The target was cysteine dioxygenase from Salibacter.

Target sequence: MAKINNLKDLVKELERGPVYDTYGSILKNIDIDIKECEPYCTWNDDRHTRNRIFRNGGFELMLTCIKPGQATAIHNYGHQQGWAYIIQGELTEVKYSGGESTGDVAEVYRNKLKKGEMTYINDYEGMHQFVNESDKPVIALHLFVEPFEYWKAFNTESGAFEDVKSVYDSDHTAEFES

Starting minibinder sequence: MRLVYENDDFIAYFDDDDILVMRSKRDPDRVVRLEAANRENGELSDEQLAILIRSAKDQFRYV

Predicted complex (target, then binder):
């Protein structure tokens, strides 16, 4: 399989591949330069950003932009599968045991990801978080299978679980429709 | 080094820094490294260890 080096070709290949294992294989075969992603990035001093590249009924592709010290919520998508691929910087994946049914949320492992590395997200058990523990900005490409607009997050201040609606800082789906 | 899991294709163990390492027996470039939590304060529970191993196996498909 030839390397995929731009977002338009990535979206086209994902549209062709309806089976889950095909999505992971497609992402293993990308080599996308930061310049391909920069036009779609937004940055916020107070929180990470979510920048949708393309969404249809089968998958969603988005970019997260994460400044030093920023983190996603600790969350669980239930039955949704996904991947994260690092375009720039170093991002820490944190996996937690527990969840809403057990109530006992505790860290299990950290996985440090550098440019060109990827991780598979499978939240059947436990919860998941990305943290930029470095001193440089991070750009990550996320692929979600059969996306939902609402998901469960754990609020560390209150100790409660919350339904959170996905919110996007930008949406470029119309640009990537073929 | 403490052996945790092994089959015909790969070996998984904790190294001297308490990193879980899963390594291909056939391709030395295929490796997963996961930093287990709270090694100073105690060991992972059986449930947490299962999550760690399952996650390593899942990640191993993509290295």
């Amino acid at each position: 399989m030839a390397k995929i080096n731009n977002l338009k070709d990535l979206v086209k290949e994902l549209e062709r591949g309806p089976v889950y294992d095909t999505y992971g294989s497609i992402l293993k075969n990308i080599d996308i330069d930061i310049k391909e992603c920069e036009p779609y990035c937004t940055w916020n001093d107070d929180r990470h950003t979510r920048n949708r590249i393309f969404r249809n009924g089968g998958f969603e592709l988005m970019l997260t932009c994460i400044k030093p010290g920023q983190a996603t919520a600790i969350h669980n998508y239930g039955h949704q599968q996904g991947w994260a691929y690092i375009i720039q910087g170093e991002l820490t994946e944190v996996k937690y045991s527990g969840g809403e049914s057990t109530g006992d949320v505790a860290e299990v492992y950290r996985n440090k990801l550098k440019k060109g590395e990827m991780t598979y997200i499978n939240d059947y058990e436990g919860m998941h978080q990305f943290v930029n523990e470095s001193d440089k900005p991070v750009i990550a490409l996320h692929l979600f299978v059969e996306p939902f607009e609402y998901w469960k997050a754990f609020n560390t201040e209150s100790g409660a679980f919350e339904d959170v609606k996905s919110v996007y800082d930008s949406d470029h789906t119309a640009e990537f429709e073929s | 080094m403490r052996l945790v899991y092994e089959n015909d294709d790969f070996i998984a163990y904790f190294d001297d820094d308490d990193i879980l390492v899963m390594r291909s027996k056939r391709d030395p470039d295929r490796v997963v490294r996961l930093e287990a939590a709270n090694r100073e304060n105690g060991e992972l529970s059986d449930e947490q260890l299962a999550i760690l191993i399952r996650s390593a196996k899942d990640q191993f498909r993509y290295v």

All structures and binding effects described here were computed rather than measured, so however plausible they seem, they remain predictions.

The first design put isoleucine in place of the binder's Ser55, a helix residue that lay against the target's Tyr109 and hydrogen-bonded to it. Predicted binding was much weaker than for the starting sequence, which remained the template. No reliable bound arrangement emerged. Isoleucine is bulkier and branched, and its side chain cannot hydrogen-bond, which suggests that this site needed a small polar group.

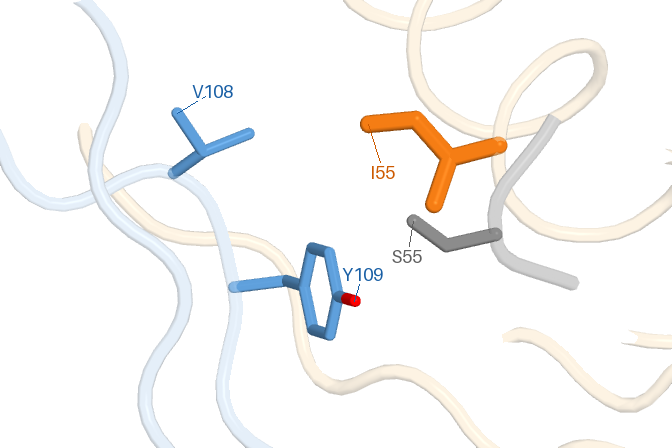
Isoleucine in place of Ser55 near the target's Val108 and Tyr109, with the old side chain gray, the new one orange and target residues blue. These views use one predicted model apiece and draw its polar contacts as dashes; some don't hold up in repeat predictions, and the text doesn't count them.

The next design altered the binder's fourth strand, with arginine in place of Leu34, isoleucine in place of Glu35 and tyrosine in place of Ala36. On the target, Leu34 had rested on Tyr109 and Asn111, Glu35 had paired backbone to backbone with Arg110, and Ala36 had grazed Val108 and Tyr109. The design was expected to be a far weaker binder. Its pose shifted, with Ile35 taking over the contacts of Leu34 and Tyr36 those of Glu35. Arg34 formed a salt bridge with the target's Glu117 but also approached the like-charged Lys114. The strand had apparently slipped by one residue into a poorer pairing, though no single swap could be blamed.

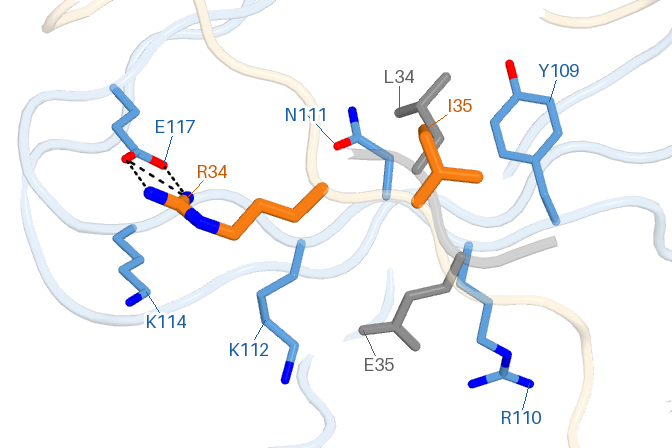
Arginine in place of Leu34 and isoleucine in place of Glu35, with target residues Tyr109 to Lys112, Lys114 and Glu117.

The same three positions, which lay along the target's Val108 to Asn111, then received proline in place of Leu34, aspartate in place of Glu35 and serine in place of Ala36. Together these swaps were predicted to impair binding severely, and no credible complex was found. Proline and aspartate both suit strands poorly, so the paired edge may have been distorted.

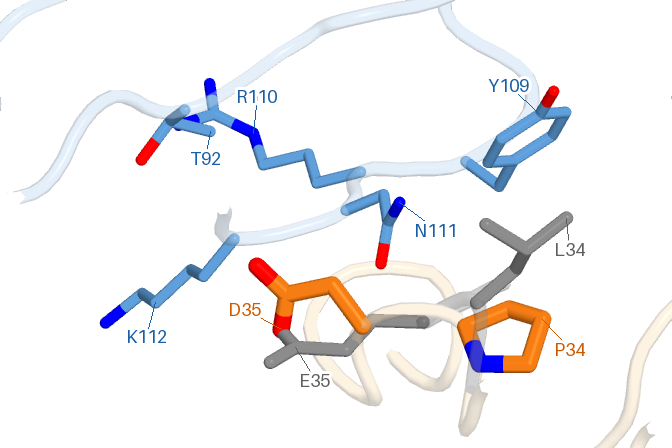
Proline in place of Leu34 and aspartate in place of Glu35, with the target's Thr92 and Tyr109 to Lys112.

Glutamine was tried in place of Arg61, which sat near the end of the binder's helix and only brushed the target's Lys28 and Tyr120. Predicted binding was essentially unchanged, and the template was kept. The backbone of Gln61 hydrogen-bonded to Lys28, but the positive charge at this peripheral position seemed to matter little.

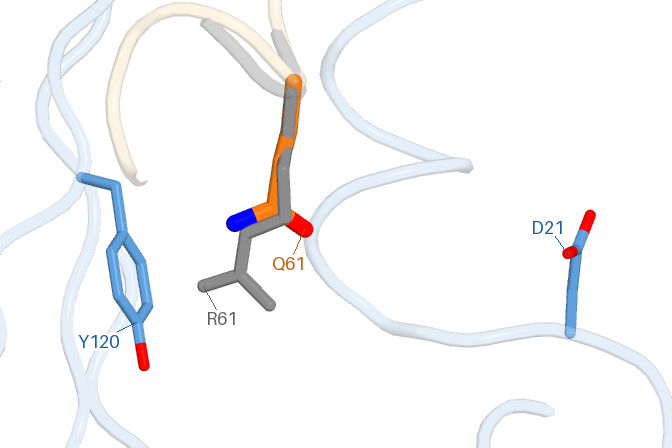
Glutamine in place of Arg61, with the target's Asp21 and Tyr120.

Another design changed the helix, with histidine in place of Ile51, threonine in place of Gln59 and glutamate in place of Tyr62. Ile51 had leaned on the target's Lys95 and Ser97, and Gln59 had hydrogen-bonded to its Thr119 and the backbone of Tyr120. Tyr62 had touched its Gly24, Lys28, Trp83, Met118 and Tyr120. The design was predicted to bind much more weakly and had no dependable pose. Lost nonpolar packing or the shorter reach of threonine could have been responsible, but the effects could not be separated.

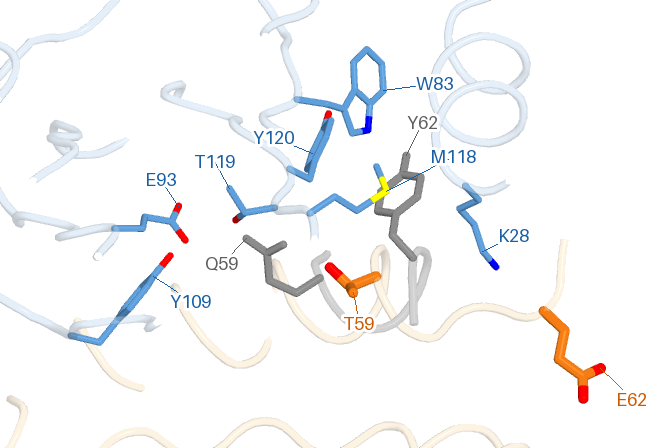
Glutamate in place of Tyr62 and threonine in place of Gln59, laid onto the template's pose near the target's Trp83, Met118, Thr119 and Tyr120.

Proline in place of Leu34 was next combined with aspartate in place of Asn38 and glycine in place of Arg61. Leu34 had covered the target's Tyr109 and Asn111, whereas the loop residue Asn38 had no lasting partner and Arg61 made only glancing contact. A far weaker binder was expected, again without a trustworthy complex. Proline was a plausible culprit because it restricts the backbone of a strand, although glycine could also have loosened the helix.

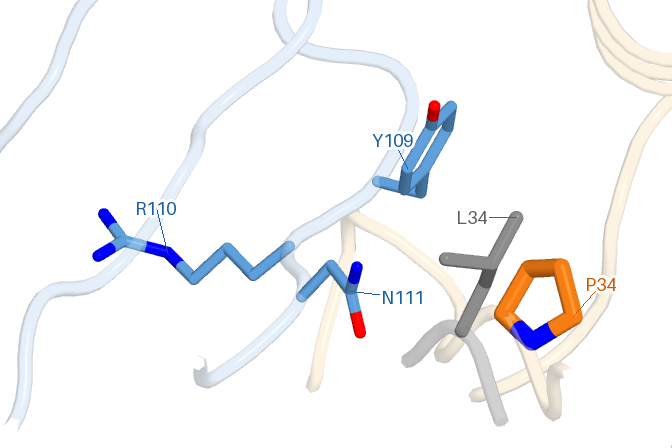
Proline in place of Leu34, with the target's Tyr109, Arg110 and Asn111.

A single swap put glutamine in place of Leu34, the binder residue over the target's Tyr109 and Asn111. This alone was predicted to impair binding greatly. Gln34 still reached Tyr109 but not Asn111, and the binder's neighboring Glu35 stopped packing against the target's Arg110. A flexible polar amide probably covered this patch less well than a hydrophobic side chain.

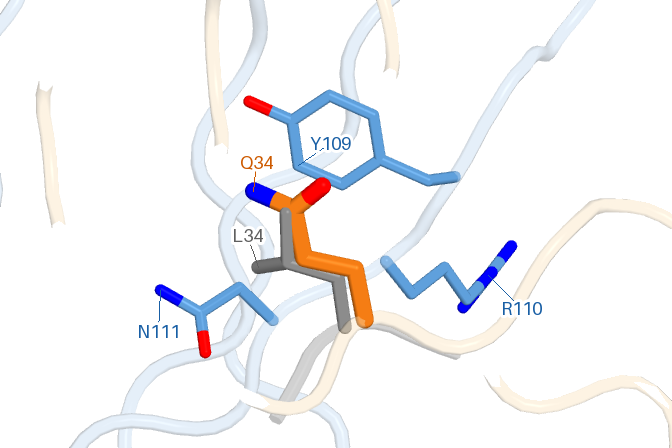
Glutamine in place of Leu34, with the target's Tyr109, Arg110 and Asn111.

The following design had threonine in place of Leu34, phenylalanine in place of Glu35 and leucine in place of Tyr62. The first two positions had met the target's Tyr109 to Asn111, while Tyr62 had hydrogen-bonded to its Trp83. Predicted binding was much weaker, and the binder could not be placed with confidence. A smaller, more polar residue at position 34 fitted the glutamine result, but the other swaps may have contributed.

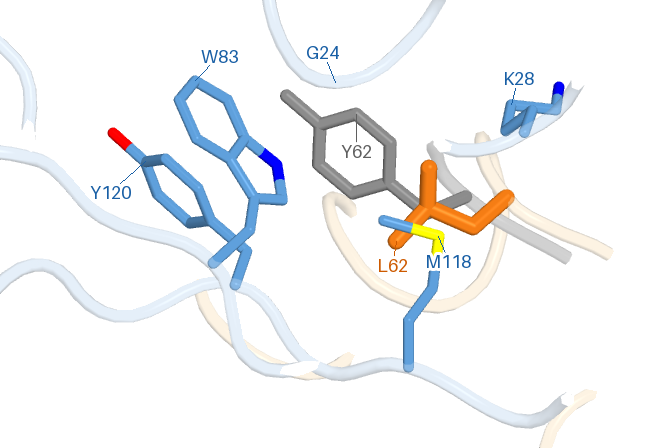
Leucine in place of Tyr62, with the target's Gly24, Lys28, Trp83, Met118 and Tyr120.

Phenylalanine was then put in place of Leu20, a residue of the binder's third strand with no steady contact with the target. This design was predicted to bind more tightly and became the template. Phe20 stayed clear of the target too, but the binder's tail rearranged. Tyr62 left the target's Gly24 and Lys28 and now hydrogen-bonded to Trp83 through its backbone, while the binder's Val63 packed against the target's Met118 and made a backbone hydrogen bond to Lys28. The larger ring may have adjusted the binder's internal packing, an indirect effect that the contacts could not establish.

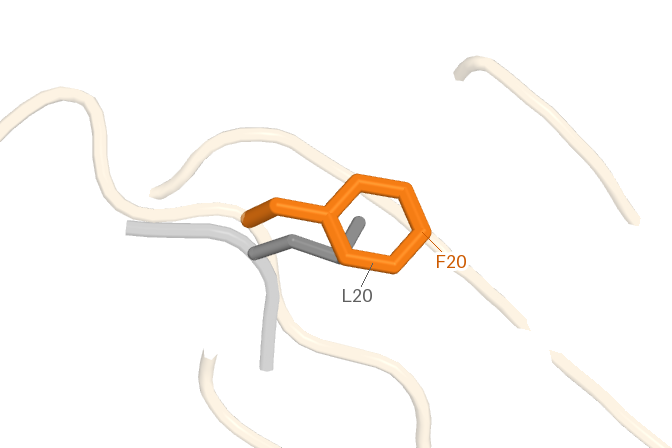
Phenylalanine in place of Leu20, with no target residue close enough to be drawn.

The new template received asparagine in place of Glu43, a loop residue without a regular partner on the target. Predicted binding was weaker, and the swap was dropped. Asn43 found no partner either, yet the binder's Val63 lost its recently gained contacts and Tyr62 returned toward its earlier arrangement. Nothing at position 43 itself explained this.

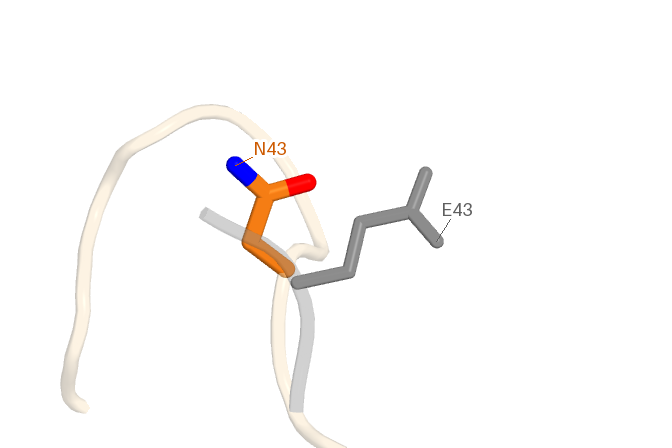
Asparagine in place of Glu43, with no target residue close enough to be drawn.

The next design combined tyrosine in place of Leu34, arginine in place of Ala50 and aspartate in place of Ser55. Leu34 had lain on the target's Tyr109 and Asn111, Ser55 had hydrogen-bonded to Tyr109, and Ala50 on the helix had made no persistent contact. The combination was expected to be a stronger binder and took over as the template. Tyr34 preserved the leucine's contacts, and Arg50 formed a salt bridge with the target's Glu125. Asp55 kept the hydrogen bond to Tyr109 and added a salt bridge with the target's Lys95. Complementary charges added to intact packing were a likely reason, although no swap was tested alone.

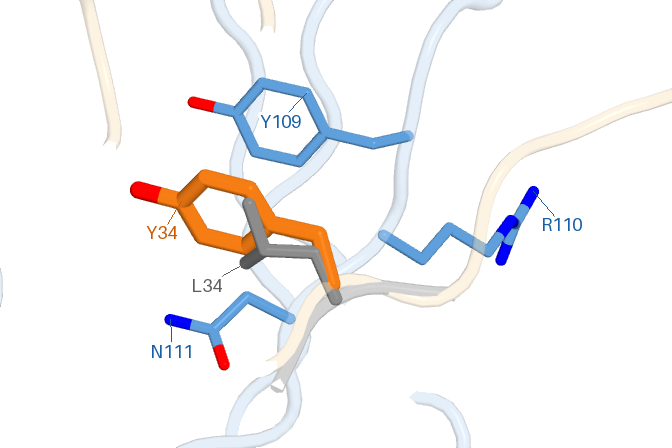
Tyrosine in place of Leu34, with the target's Tyr109, Arg110 and Asn111.

On this template, asparagine was tried in place of Asp58, a helix residue resting against the target's Tyr120. The design was predicted to bind about as tightly as before and was not carried forward. Asn58 made the same contact, which implied that the charge was dispensable.

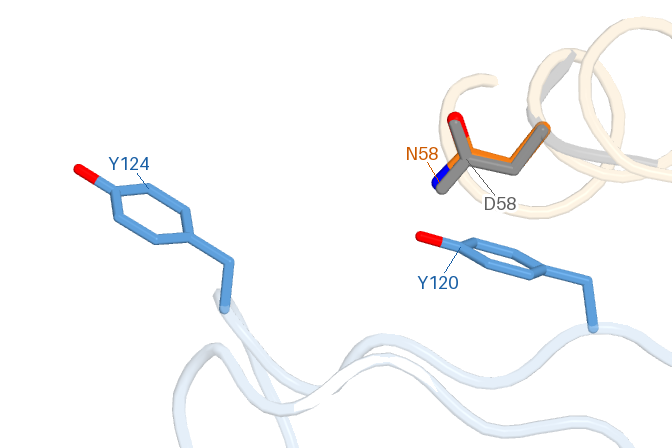
Asparagine in place of Asp58, with the target's Tyr120 and Tyr124.

Tryptophan in place of Asp58 brought a much larger group to the same spot beside the target's Tyr120. Predicted binding hardly moved, so aspartate stayed. Trp58 touched the target's Asn122 as well as Tyr120, but the site was probably too open for extra bulk to help.

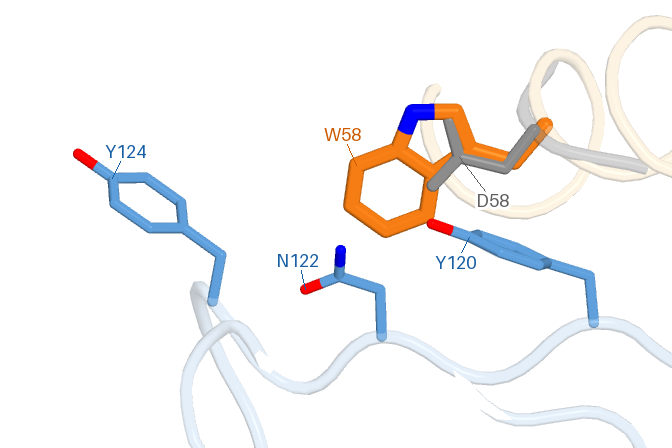
Tryptophan in place of Asp58, with the target's Tyr120, Asn122 and Tyr124.

Another design had methionine in place of Phe60, a helix residue with no sustained contact with the target. It was expected to be neither a stronger nor a weaker binder, and the template stood. Met60 also remained out of contact. The binder's Glu35 gained a salt bridge with the target's Lys112, Gln59 shifted its contacts, and Tyr62 and Val63 lost backbone hydrogen bonds, changes that may have offset one another.

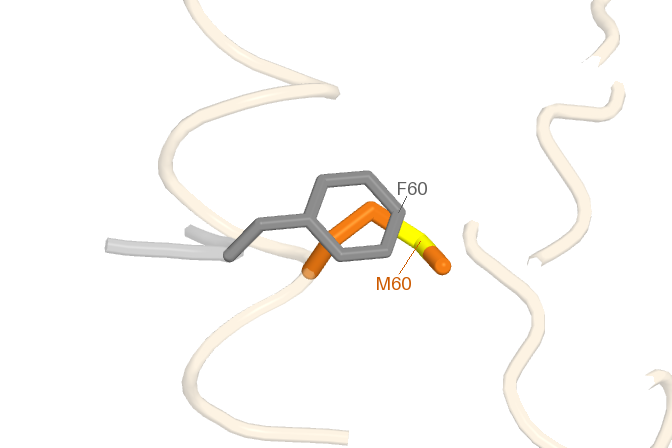
Methionine in place of Phe60, with no target residue close enough to be drawn.

Leucine was put in place of Glu47, a helix residue that touched the target's Ser97 and hydrogen-bonded to the backbone of Gly98. The swap left predicted binding much the same and was not retained. Leu47 lost those contacts and merely skimmed the target's Glu125, so they had probably contributed little.

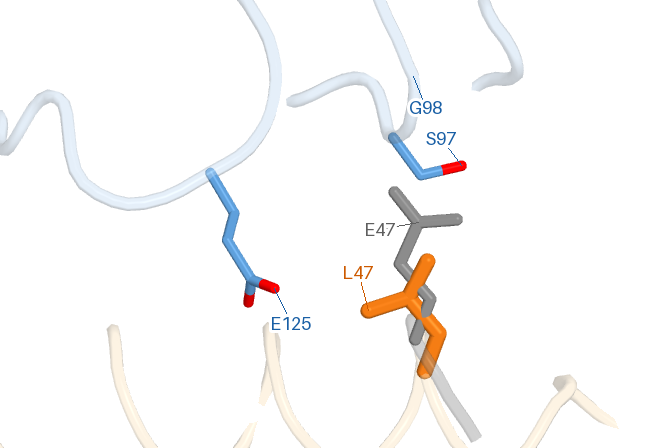
Leucine in place of Glu47, with the target's Ser97, Gly98 and Glu125.

Glutamate was tried alone in place of Tyr62, which in this template lay against the target's Thr22, Trp83 and Tyr120. Predicted binding was about the same, and tyrosine stayed. Glu62 scarcely reached Thr22, and the binder's Gln59 lost its hydrogen bond to the target's Thr119. The binder's Val63, however, moved onto the target's Trp83 and made backbone hydrogen bonds with Tyr23 and Gly24. The adaptable tail apparently compensated, which cautioned against blaming this swap for the earlier result with His51 and Thr59.

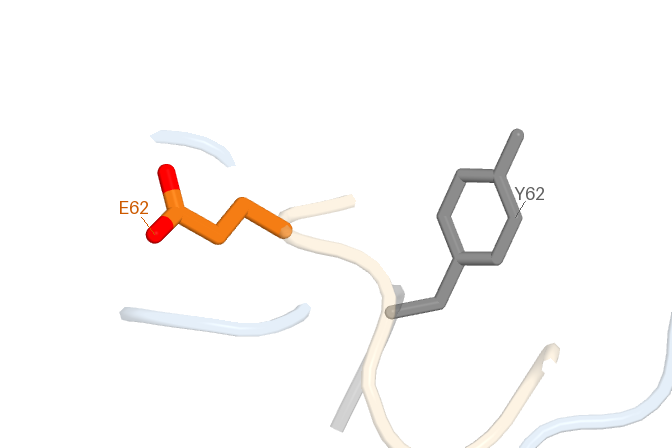
Glutamate in place of Tyr62, with the old binder laid onto the new pose and no target residue close enough to be drawn.

The best design overall therefore carried Phe20, Tyr34, Arg50 and Asp55. It had a confidently modelled interface and was predicted to bind more tightly than the starting binder.

Final sequence: MRLVYENDDFIAYFDDDDIFVMRSKRDPDRVVRYEAANRENGELSDEQLRILIRDAKDQFRYV

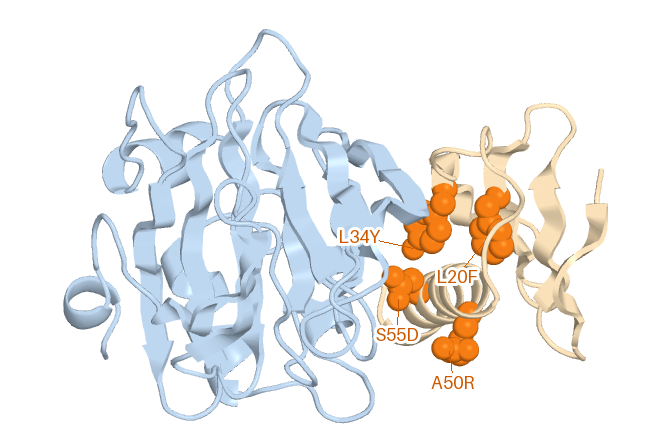
The final complex, with the target pale blue, the binder pale orange and the side chains that differ from the start as orange spheres.

For this target, the predictions favored a binder strand paired through the backbones of positions 35 and 37 with the target's Arg110 and Val108. Position 34 did best with a sizeable hydrophobic or aromatic side chain, leucine or tyrosine, over the target's Tyr109 and Asn111. On the helix, the preference at position 55 was for a small hydrogen-bonding partner for Tyr109, with aspartate also reaching the target's Lys95. The best design set Arg50 and Arg54 against the target's Glu125, packed Ile51 and Leu52 on its strands, and hydrogen-bonded through Gln48 and Gln59, though none of these was tested alone. Away from the interface, phenylalanine at 20 and glutamate at 43 were favored, while positions 47, 58, 60, 61 and 62 tolerated the single swaps tried. The predictions argued against isoleucine at 55, glutamine at 34, and combinations that put proline in the pairing strand or shifted its register.